# Reading an antibody interface on a Variovorax DUF1488 protein

The binder, an antibody Fv, covers a patch of strands and neighboring loops on a DUF1488 domain-containing protein from Variovorax. This surface mixes hydrophobic side chains with charged and polar ones.

Target sequence: MTNAINLKDSHLIEFSVYSGGQRIICFIRYEALKDHLGATSGSVVDVLEANRGCIDPVAIRVANRTPDGGHVIVETSDL

Starting design: VH: EVQLVESGGGLIQPGGSLRLSCAASGLIGDNYAMSWVRQAPGKGLEWVSVIITPDNARYADSVKGRFTISRDNSKNTLYLQMNSLRAEDTAVYYCARRLQFSASWGQGTLVTVSS VL: DIQMTQSPSSLSASVGDRVTITCQASQDIGDYLNWYQQKPGKAPKLLIYDASNLATGVPSRFSGSGSGTDFTFTISSLQPEDIATYYCQQFSPSRSTFGQGTRLEIK

This is the structural model for those sequences.
Amino acid sequence: MTNAINLKDSHLIEFSVYSGGQRIICFIRYEALKDHLGATSGSVVDVLEANRGCIDPVAIRVANRTPDGGHVIVETSDL
Amino acid sequence: EVQLVESGGGLIQPGGSLRLSCAASGLIGDNYAMSWVRQAPGKGLEWVSVIITPDNARYADSVKGRFTISRDNSKNTLYLQMNSLRAEDTAVYYCARRLQFSASWGQGTLVTVSS
Amino acid sequence: DIQMTQSPSSLSASVGDRVTITCQASQDIGDYLNWYQQKPGKAPKLLIYDASNLATGVPSRFSGSGSGTDFTFTISSLQPEDIATYYCQQFSPSRSTFGQGTRLEIK
């Protein structure tokens, strides 16, 4: 798994998923992890890493509607 | 590829303010991180700031509290508001758009902070 | 903060030589490392992204390898137009650190 970057001041986590050998740069909001996956502000990175199995496919679906070369933003509503 | 053109550089005294602009020929919307990178004369590249979303901007420690990055997506323009300028802020300032597999850089605008 | 250390700081080589530049990260950065070429008076040009991928339009004599903390940039056969300063960069959209640069000259 690639290392996530915790953007505490912005309440975002940057992470990467891979599709067809291509790296897709993604962000997920703390809110999505807290509201849907039971995270606290102190556990958001652990919760993300534990739930990559369901988060990564969502990120890839969001990538399909993201402008070419742009980064993916996983919103609370995407979960 | 997007073409990026910086403007607003010049000579300013310490403590002064300048606003840099970066006009883009294409989209710089919320799915594209936009950044400022500077290079002091004869020195290496130094990352200054990035804006990822309207509410997510980050800054190098050396400029935090003094510089503000922003963008106007309707005008395809990135800004850097620089306050409380110091001699060590003297540099060529580049704006950049980084895609996953390419990067676009402007030609730079010179800021000289000198009394 | 992540520190990026390049070696050497400068080098001279002959046309046709194989040139190798290294970059070391202060912590594990996966493969999130880019290489740039900068000629005097010009903006940097991306050559390699994510450690080993050639950027669009970049000649195949340029290559990169490595992951984690140790990275290598190679020019397989040096050309006169390759005179420049080369920078490694730890990169993500949300944070970035450049190495101090390697000046490359032709003998």
């Amino acid at each position: 798994m690639t290392n996530a970057i915790n953007l505490k001041d912005s309440h975002l986590i940057e992470f990467s998923v891979y599709s067809g050998g291509q790296r897709i740069i993604c962000f997920i909001r703390y809110e999505a992890l807290k509201d849907h996956l039971g995270a606290t502000s102190g556990s958001v990175v652990d919760v993300l890493e534990a739930n990559r199995g369901c988060i990564d496919p969502v990120a890839i679906r969001v990538a399909n509607r993201t402008p070419d070369g742009g980064h993916v933003i996983v919103e609370t509503s995407d979960l | 590829e997007v073409q990026l053109v910086e403007s607003g550089g010049g000579l300013i005294q310490p403590g002064g303010s300048l606003r840099l602009s970066c006009a883009a020929s294409g989209l710089i919307g919320d799915n594209y991180a936009m950044s400022w990178v500077r290079q002091a004369p004869g020195k290496g590249l130094e990352w200054v700031s990035v804006i990822i979303t309207p509410d997510n901007a980050r800054y190098a420690d050396s400029v935090k509290g003094r510089f503000t990055i922003s963008r106007d997506n309707s005008k395809n323009t990135l800004y850097l508001q620089m306050n409380s300028l110091r001699a060590e802020d003297t540099a060529v300032y580049y704006c950049a758009r980084r895609l996953q597999f390419s990067a676009s850089w402007g030609q730079g605008t010179l800021v000289t902070v000198s009394s | 903060d992540i520190q990026m250390t390049q070696s050497p700081s400068s080098l001279s080589a002959s046309v046709g030589d194989r040139v190798t530049i290294t970059c070391q990260a202060s912590q594990d950065i996966g493969d999130y490392l880019n290489w740039y070429q900068q000629k005097p008076g010009k903006a940097p040009k991306l050559l390699i992204y994510d450690a080993s991928n050639l950027a669009t339009g970049v000649p195949s004599r340029f290559s990169g390898s490595g992951s984690g903390t140790d990275f290598t940039f190679t020019i397989s056969s040096l050309q006169p137009e390759d005179i420049a300063t080369y920078y490694c960069q730890q990169f993500s959209p949300s944070r970035s650190t450049f190495g101090q640069g390697t000046r490359l000259e032709i003998k």

Numbering runs sequentially along each chain. Binder residues are marked VH or VL, and unmarked residues belong to the target. All structures and binding effects here are computed, not measured. Each variant is compared with the reference, the best design up to that point.

## Variant 1

Q: VH Y32 rests against target G70, while VL S94 touches L7 and hydrogen-bonds to E14. What happens with VH Y32N and VL S94T?

A: The variant comes out far behind in the prediction, with no reliable binding pose. Losing the aromatic ring or crowding E14 with an extra methyl could be responsible.

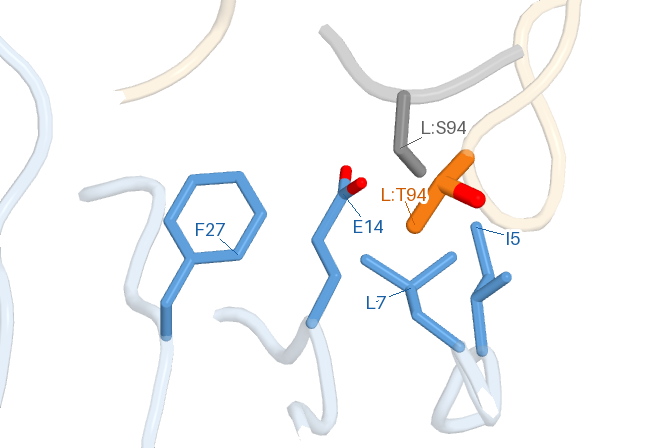
VL S94T, overlaid on the earlier pose near I5, L7, E14 and F27, with the old side chain gray, the new one orange and target residues blue. Only one of the repeated predictions is pictured each time, with dashes for its possible hydrogen bonds; a bond that most other predictions lack is treated as absent in the text.

## Variant 2

Q: VH N31 lies against T66 and P67 and hydrogen-bonds to H71. VL S92 hydrogen-bonds to E14. How do VH N31E and VL S92R fare?

A: Binding is predicted to be much weaker, and the placement is uncertain. Both replacements are longer and charged, and either may fit poorly.

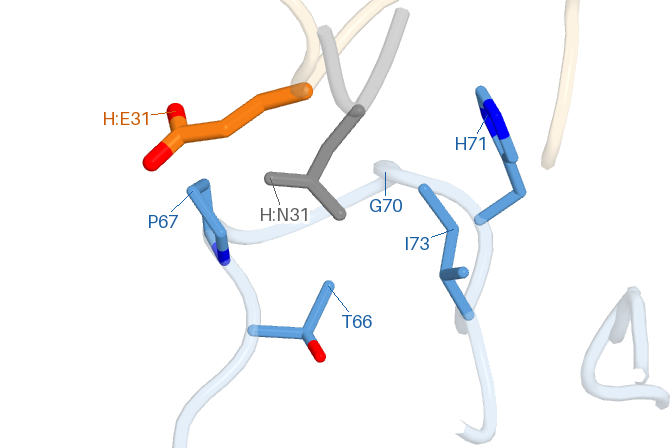
VH N31E, overlaid on the earlier pose near T66, P67, G70, H71 and I73.

## Variant 3

Q: The backbone of VH D30 hydrogen-bonds to H71, and VL D50 forms a salt bridge with R23. What follows from VH D30T and VL D50S?

A: The pair ranks far lower and yields no dependable pose. Serine cannot replace the charge opposite R23, a plausible cost, though the VH change may also contribute.

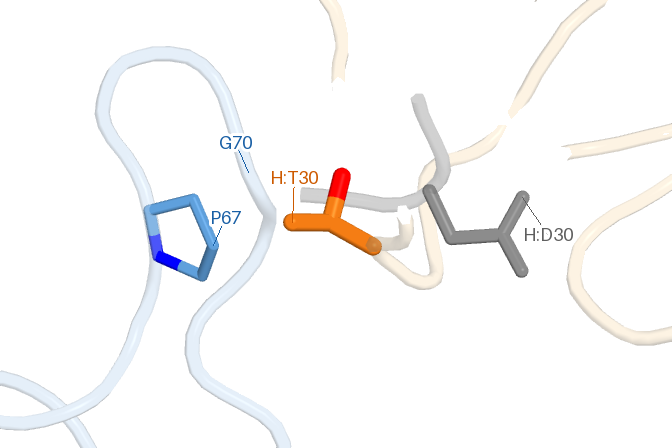
VH D30T with target P67 and G70.

## Variant 4

Q: VH R58 leans on L7, while VL Y32 hydrogen-bonds to S16 and lies against R23. What do VH R58Q and VL Y32A do?

A: They are predicted to improve binding, and this becomes the reference. VH Q58 only grazes S10, and VL A32 grazes T2 and R23. However, VL D31 gains a hydrogen bond to Y18 and a salt bridge with R23, and VL F91 meets I25. Removing bulk may let these neighbors settle closer.

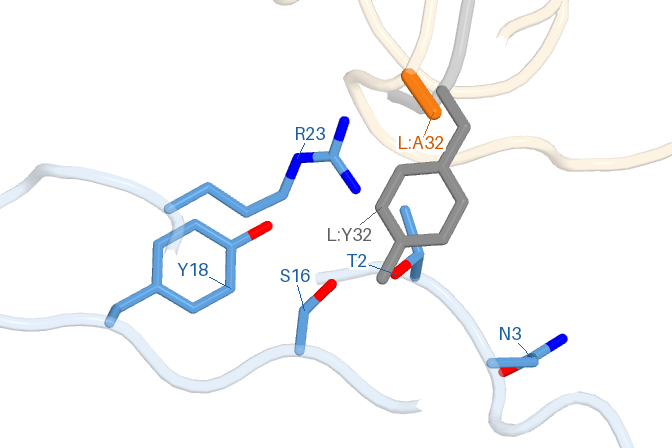
VL Y32A with target T2, N3, S16, Y18 and R23.

## Variant 5

Q: VH Y32 still touches G70, and VL D31 now engages Y18 and R23. What about VH Y32L with VL D31T?

A: The changes are predicted to destabilize the complex greatly, leaving its arrangement unresolved. Both replacements of VH Y32 have fared badly, suggesting that its ring matters, although neither was tested alone.

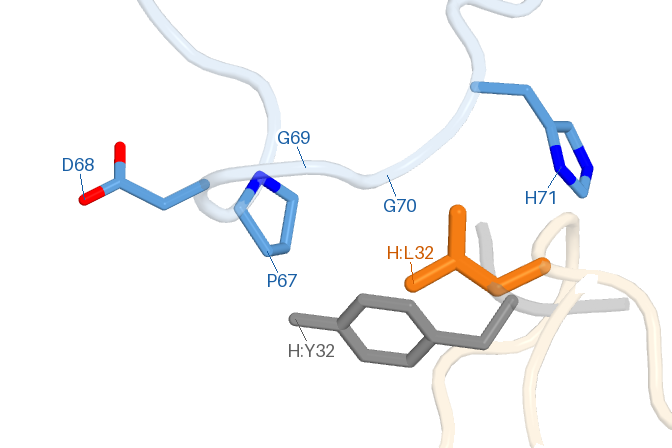
VH Y32L, overlaid on the earlier pose near P67, D68, G69, G70 and H71.

## Variant 6

Q: VH L99 sits against G69, and VL D31 bonds with Y18 and R23. Where do VH L99T and VL D31N rank?

A: About level with the reference, which stays. VH T99 still touches G69, and VL N31 keeps the Y18 hydrogen bond and rests against that residue. The lost salt bridge appears dispensable or compensated.

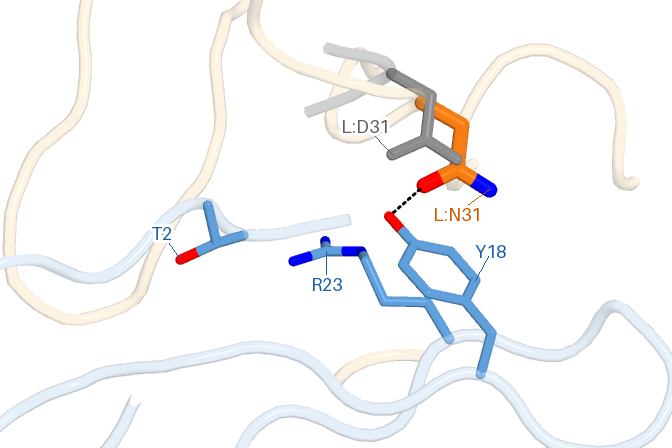
VL D31N with target T2, Y18 and R23.

## Variant 7

Q: VH L99 contacts G69, VL G30 brushes M1 and T2, and VL S92 hydrogen-bonds to E14. What comes of VH L99T, VL G30D and VL S92P?

A: This variant comes out ahead in the prediction, and all three changes carry forward. VL D30 hydrogen-bonds to N3, VL P92 meets I5, and VH T99 stays on G69. VH Q100 also reaches G69 and the VL F91 backbone bonds to R23, while VL P93 leaves F27. Proline may suit the hydrophobic I5 and stiffen its loop, but its contribution is not isolated.

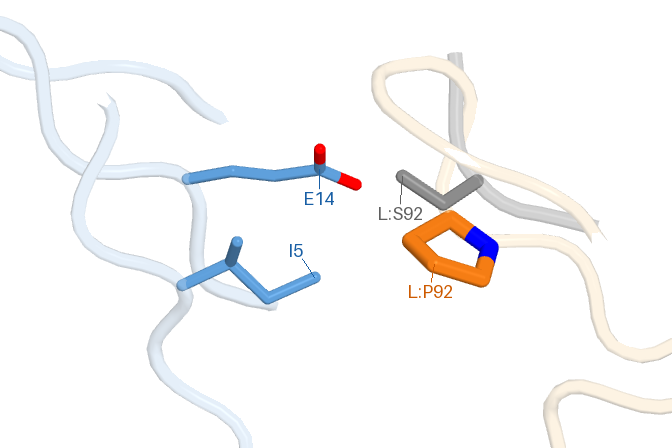
VL S92P with target I5 and E14.

## Variant 8

Q: VH A33 only just reaches H71, while VL D31 contacts Y18 and pairs with R23. How do VH A33Y and VL D31N perform?

A: The design is predicted to bind more tightly and becomes the reference. VH Y33 lies against H71, and VL N31 retains Y18. VL D30 gains contact with Y18 and VL A32 with R23, although VH N31 loses T66, P67 and a backbone bond to H71. Since VL D31N was part of a neutral pair earlier, the tyrosine filling space beside H71 is the likelier cause.

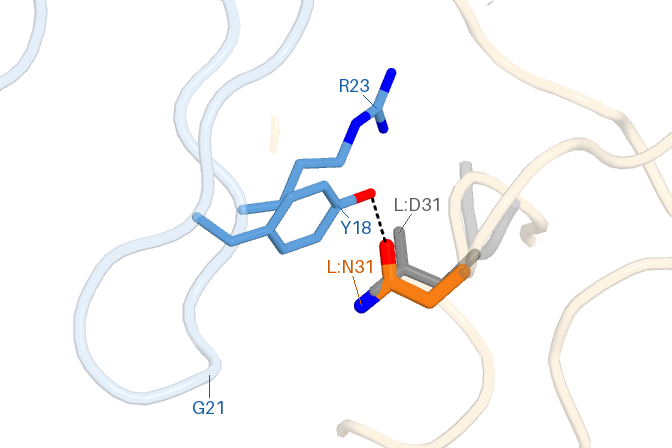
VL D31N with target Y18, G21 and R23.

## Variant 9

Q: VH N31 now touches G70, and VH Y33 touches H71. What is the effect of VH N31D and VH Y33P?

A: The variant falls far behind in the prediction, without a trustworthy pose. Proline removes the aromatic contact and may distort the loop, while aspartate adds negative charge near a target loop that contains D68.

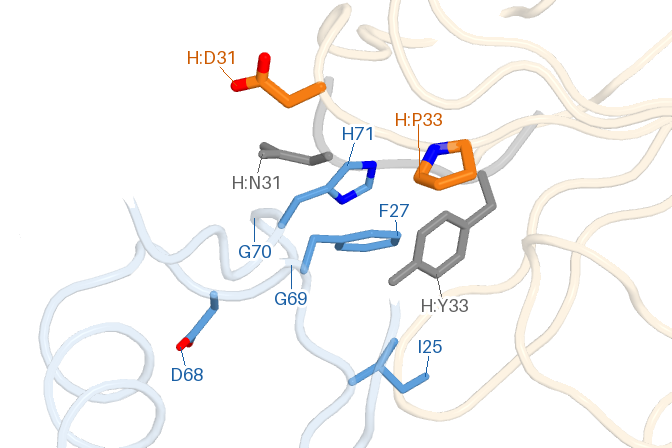
VH Y33P and VH N31D, overlaid on the earlier pose near I25, F27, D68, G69, G70 and H71.

## Variant 10

Q: VH Y33 rests on H71 and VL P92 on I5. What if the changes are VH Y33Q and VL P92V?

A: They are predicted to impair binding severely. VH Q33 merely skims F27 and H71, and VL V92 skims I5. VH N31 recovers its earlier contacts, but VL D30 and VL N31 lose Y18. Looser packing at both changed sites probably contributes.

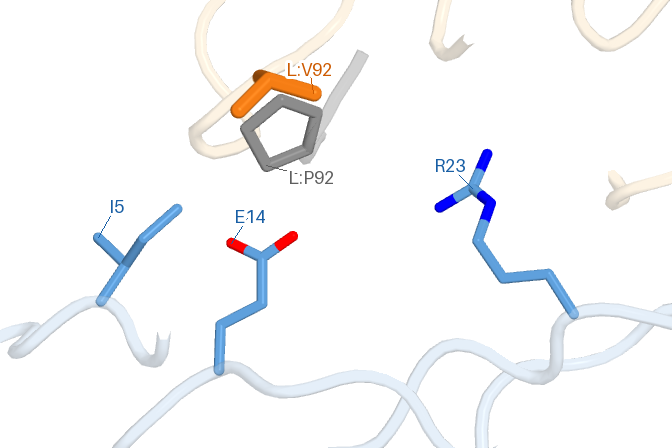
VL P92V with target I5, E14 and R23.

## Variant 11

Q: VH Q100 hydrogen-bonds to the R23 backbone and touches I25. VL S94 contacts I5 and L7 and bonds to E14 through both backbone and side chain. How do VH Q100P and VL S94L compare?

A: They rank far lower, and no convincing pose emerges. Neither new side chain can hydrogen-bond, so two polar anchors are probably compromised.

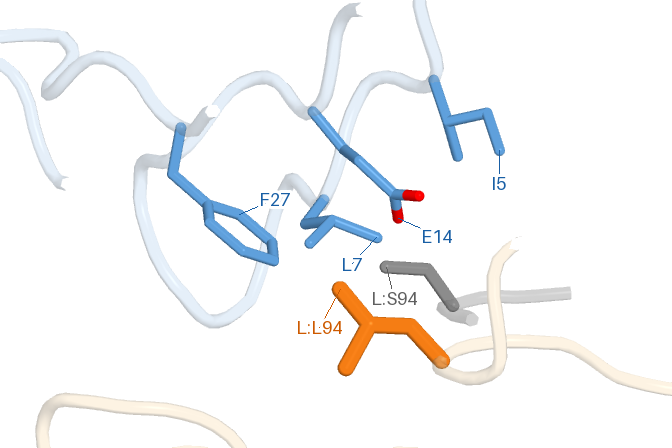
VL S94L with target I5, L7, E14 and F27.

## Variant 12

Q: VH T53 lightly touches L12, H71 and I73, VL D50 pairs with R23, and VL R95 brushes I5. What results from VH T53R, VL D50T and VL R95N?

A: Much weaker binding is predicted, with an uncertain pose. Arginine may be too large for that mostly hydrophobic spot, and the VL D50 salt bridge is again removed. The causes cannot be separated.

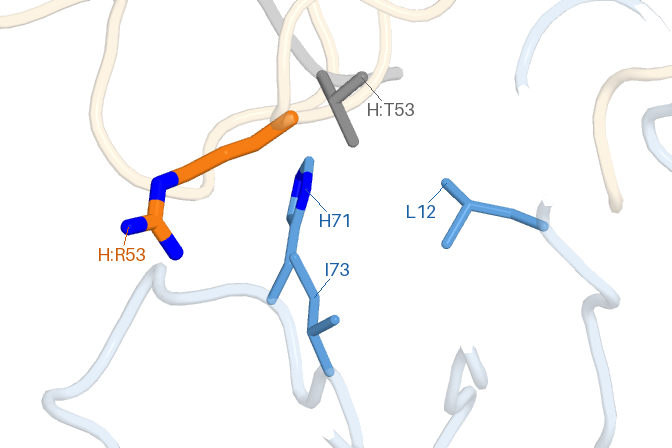
VH T53R with target L12, H71 and I73.

## Variant 13

Q: VH N56 touches and hydrogen-bonds to S10, whereas VL A55 has no lasting target contact. What do VH N56A and VL A55H bring?

A: They are predicted to stabilize the complex, giving a new reference. VH A56 grazes S10 and L12, and VL H55 makes no steady contact. VH Q58 takes over the S10 bond, VH N31 regains P67, and the VH Y32 backbone bonds to H71, while VL D30 and VL N31 lose contacts with Y18. The smaller alanine may let VH sit better, though an indirect histidine effect remains possible.

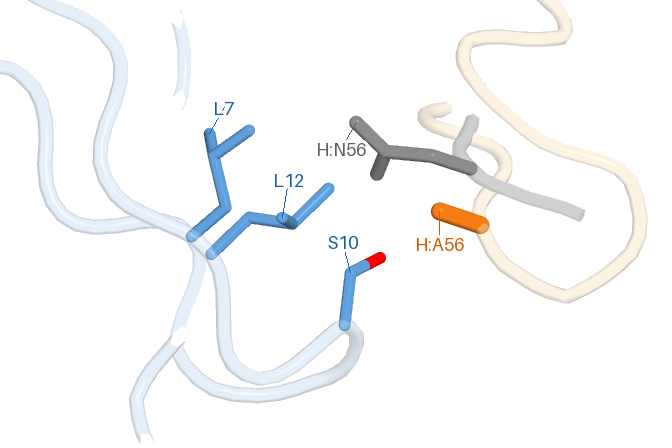
VH N56A with target L7, S10 and L12.

## Variant 14

Q: The VH D30 backbone bonds to H71, VH Q58 contacts L7 and S10, and VL A32 skims R23. How do VH D30N, VH Q58E and VL A32Y turn out?

A: Far behind in the prediction. VH N30 and VH E58 preserve those contacts, but the glutamate sits near the like-charged D9. VL Y32 reaches S16, R23 and I25. Elsewhere, VH I52 gains L12 and VL D30 pairs with R23, while VH Q100 loses G69 and its I25 backbone bond, and VH F101 loses D68. Repulsion and restored bulk may outweigh the gains.

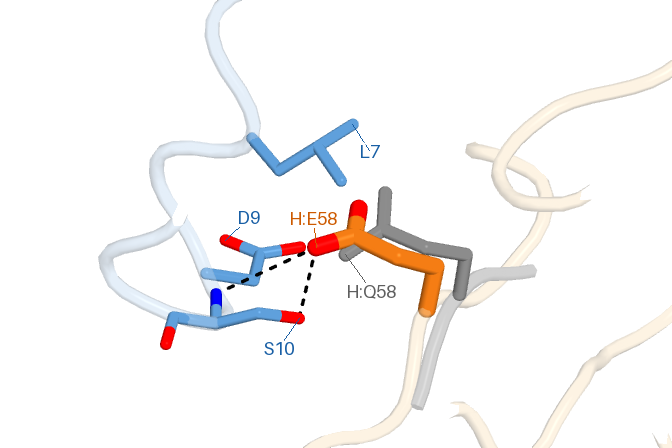
VH Q58E with target L7, D9 and S10.

## Variant 15

Q: In the reference model, VL D30 bonds to Y18 and touches R23, while VL S94 touches L7 and holds E14. What happens with VL D30N and VL S94H?

A: The variant ranks much lower. VL N30 keeps Y18 but loses R23. VL H94 contacts I5, L7 and E14, keeping the side-chain hydrogen bond but not the backbone one. VL P92 loses I5, VH Q58 loses L7, and VH Y32 loses its H71 bond, suggesting that the bulkier histidine displaces the binder.

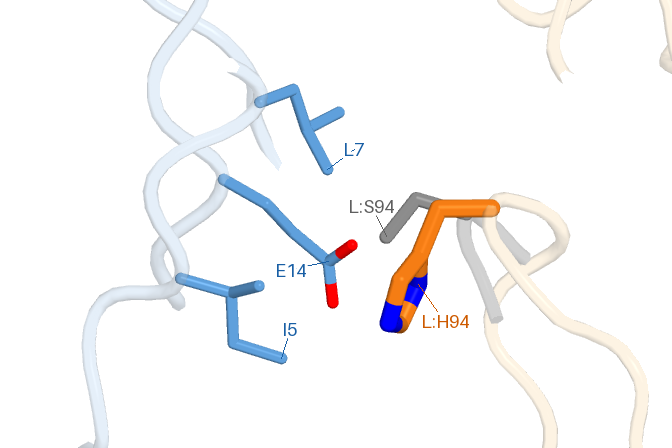
VL S94H with target I5, L7 and E14.

## Variant 16

Q: VH P54 has no persistent target contact, and VH A57 brushes S10. What do VH P54D and VH A57T achieve?

A: Predicted binding is essentially unchanged, so the reference stays. VH D54 makes no steady contact, and the VH T57 backbone bonds to S10. These peripheral positions seem tolerant.

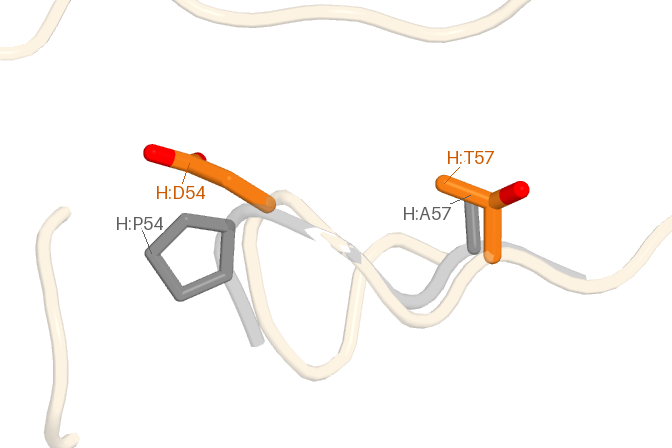
VH A57T and VH P54D, with no target residue close enough to draw.

## The resulting design

Variant 13 is the overall best, ranking far higher than the start with a confidently predicted interface. It carries VH A33Y, N56A, R58Q and L99T, and VL G30D, D31N, Y32A, A55H and S92P.

Final design: VH: EVQLVESGGGLIQPGGSLRLSCAASGLIGDNYYMSWVRQAPGKGLEWVSVIITPDAAQYADSVKGRFTISRDNSKNTLYLQMNSLRAEDTAVYYCARRTQFSASWGQGTLVTVSS VL: DIQMTQSPSSLSASVGDRVTITCQASQDIDNALNWYQQKPGKAPKLLIYDASNLHTGVPSRFSGSGSGTDFTFTISSLQPEDIATYYCQQFPPSRSTFGQGTRLEIK

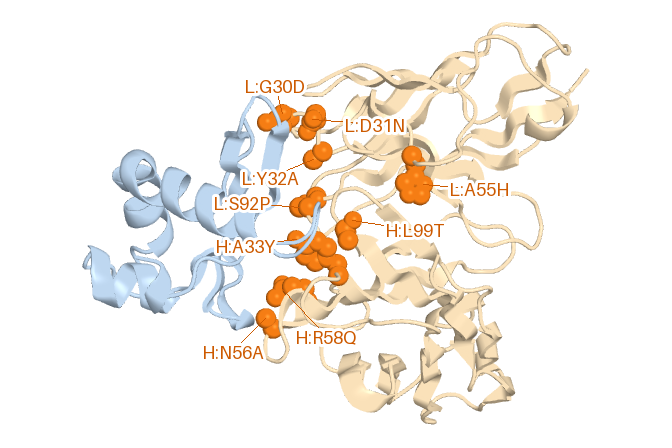
The whole final complex, with the target pale blue, the binder pale orange and side chains that differ from the start as orange spheres.

## What this target wants

Because changes were tested in groups, individual preferences are inferences. Around H71, the predictions favor aromatic residues at VH 32 and 33, with VH Y33 covering F27 and H71 and nearby VH backbone groups supplying hydrogen bonds. VH Q100 offers an amide to the R23 and I25 backbone, while VH F101 lies against Q22, D68 and G69.

R23 is best served by an acidic VL D50, polar residues at VL 30 and 31, and a small VL 32. The hydrophobic I5, I25 and F27 suit VL F91, P92 and P93, and E14 favors the small hydroxyl side chain of VL S94. Near S10, the predictions favor a small VH 56 and a neutral, polar VH 58, with VH K64 pairing with D9.

They disfavor enlarging VL S94, removing the VL D50 charge or the VH 32 and 33 rings, placing an acid beside D9, and putting proline at VH 33 or 100.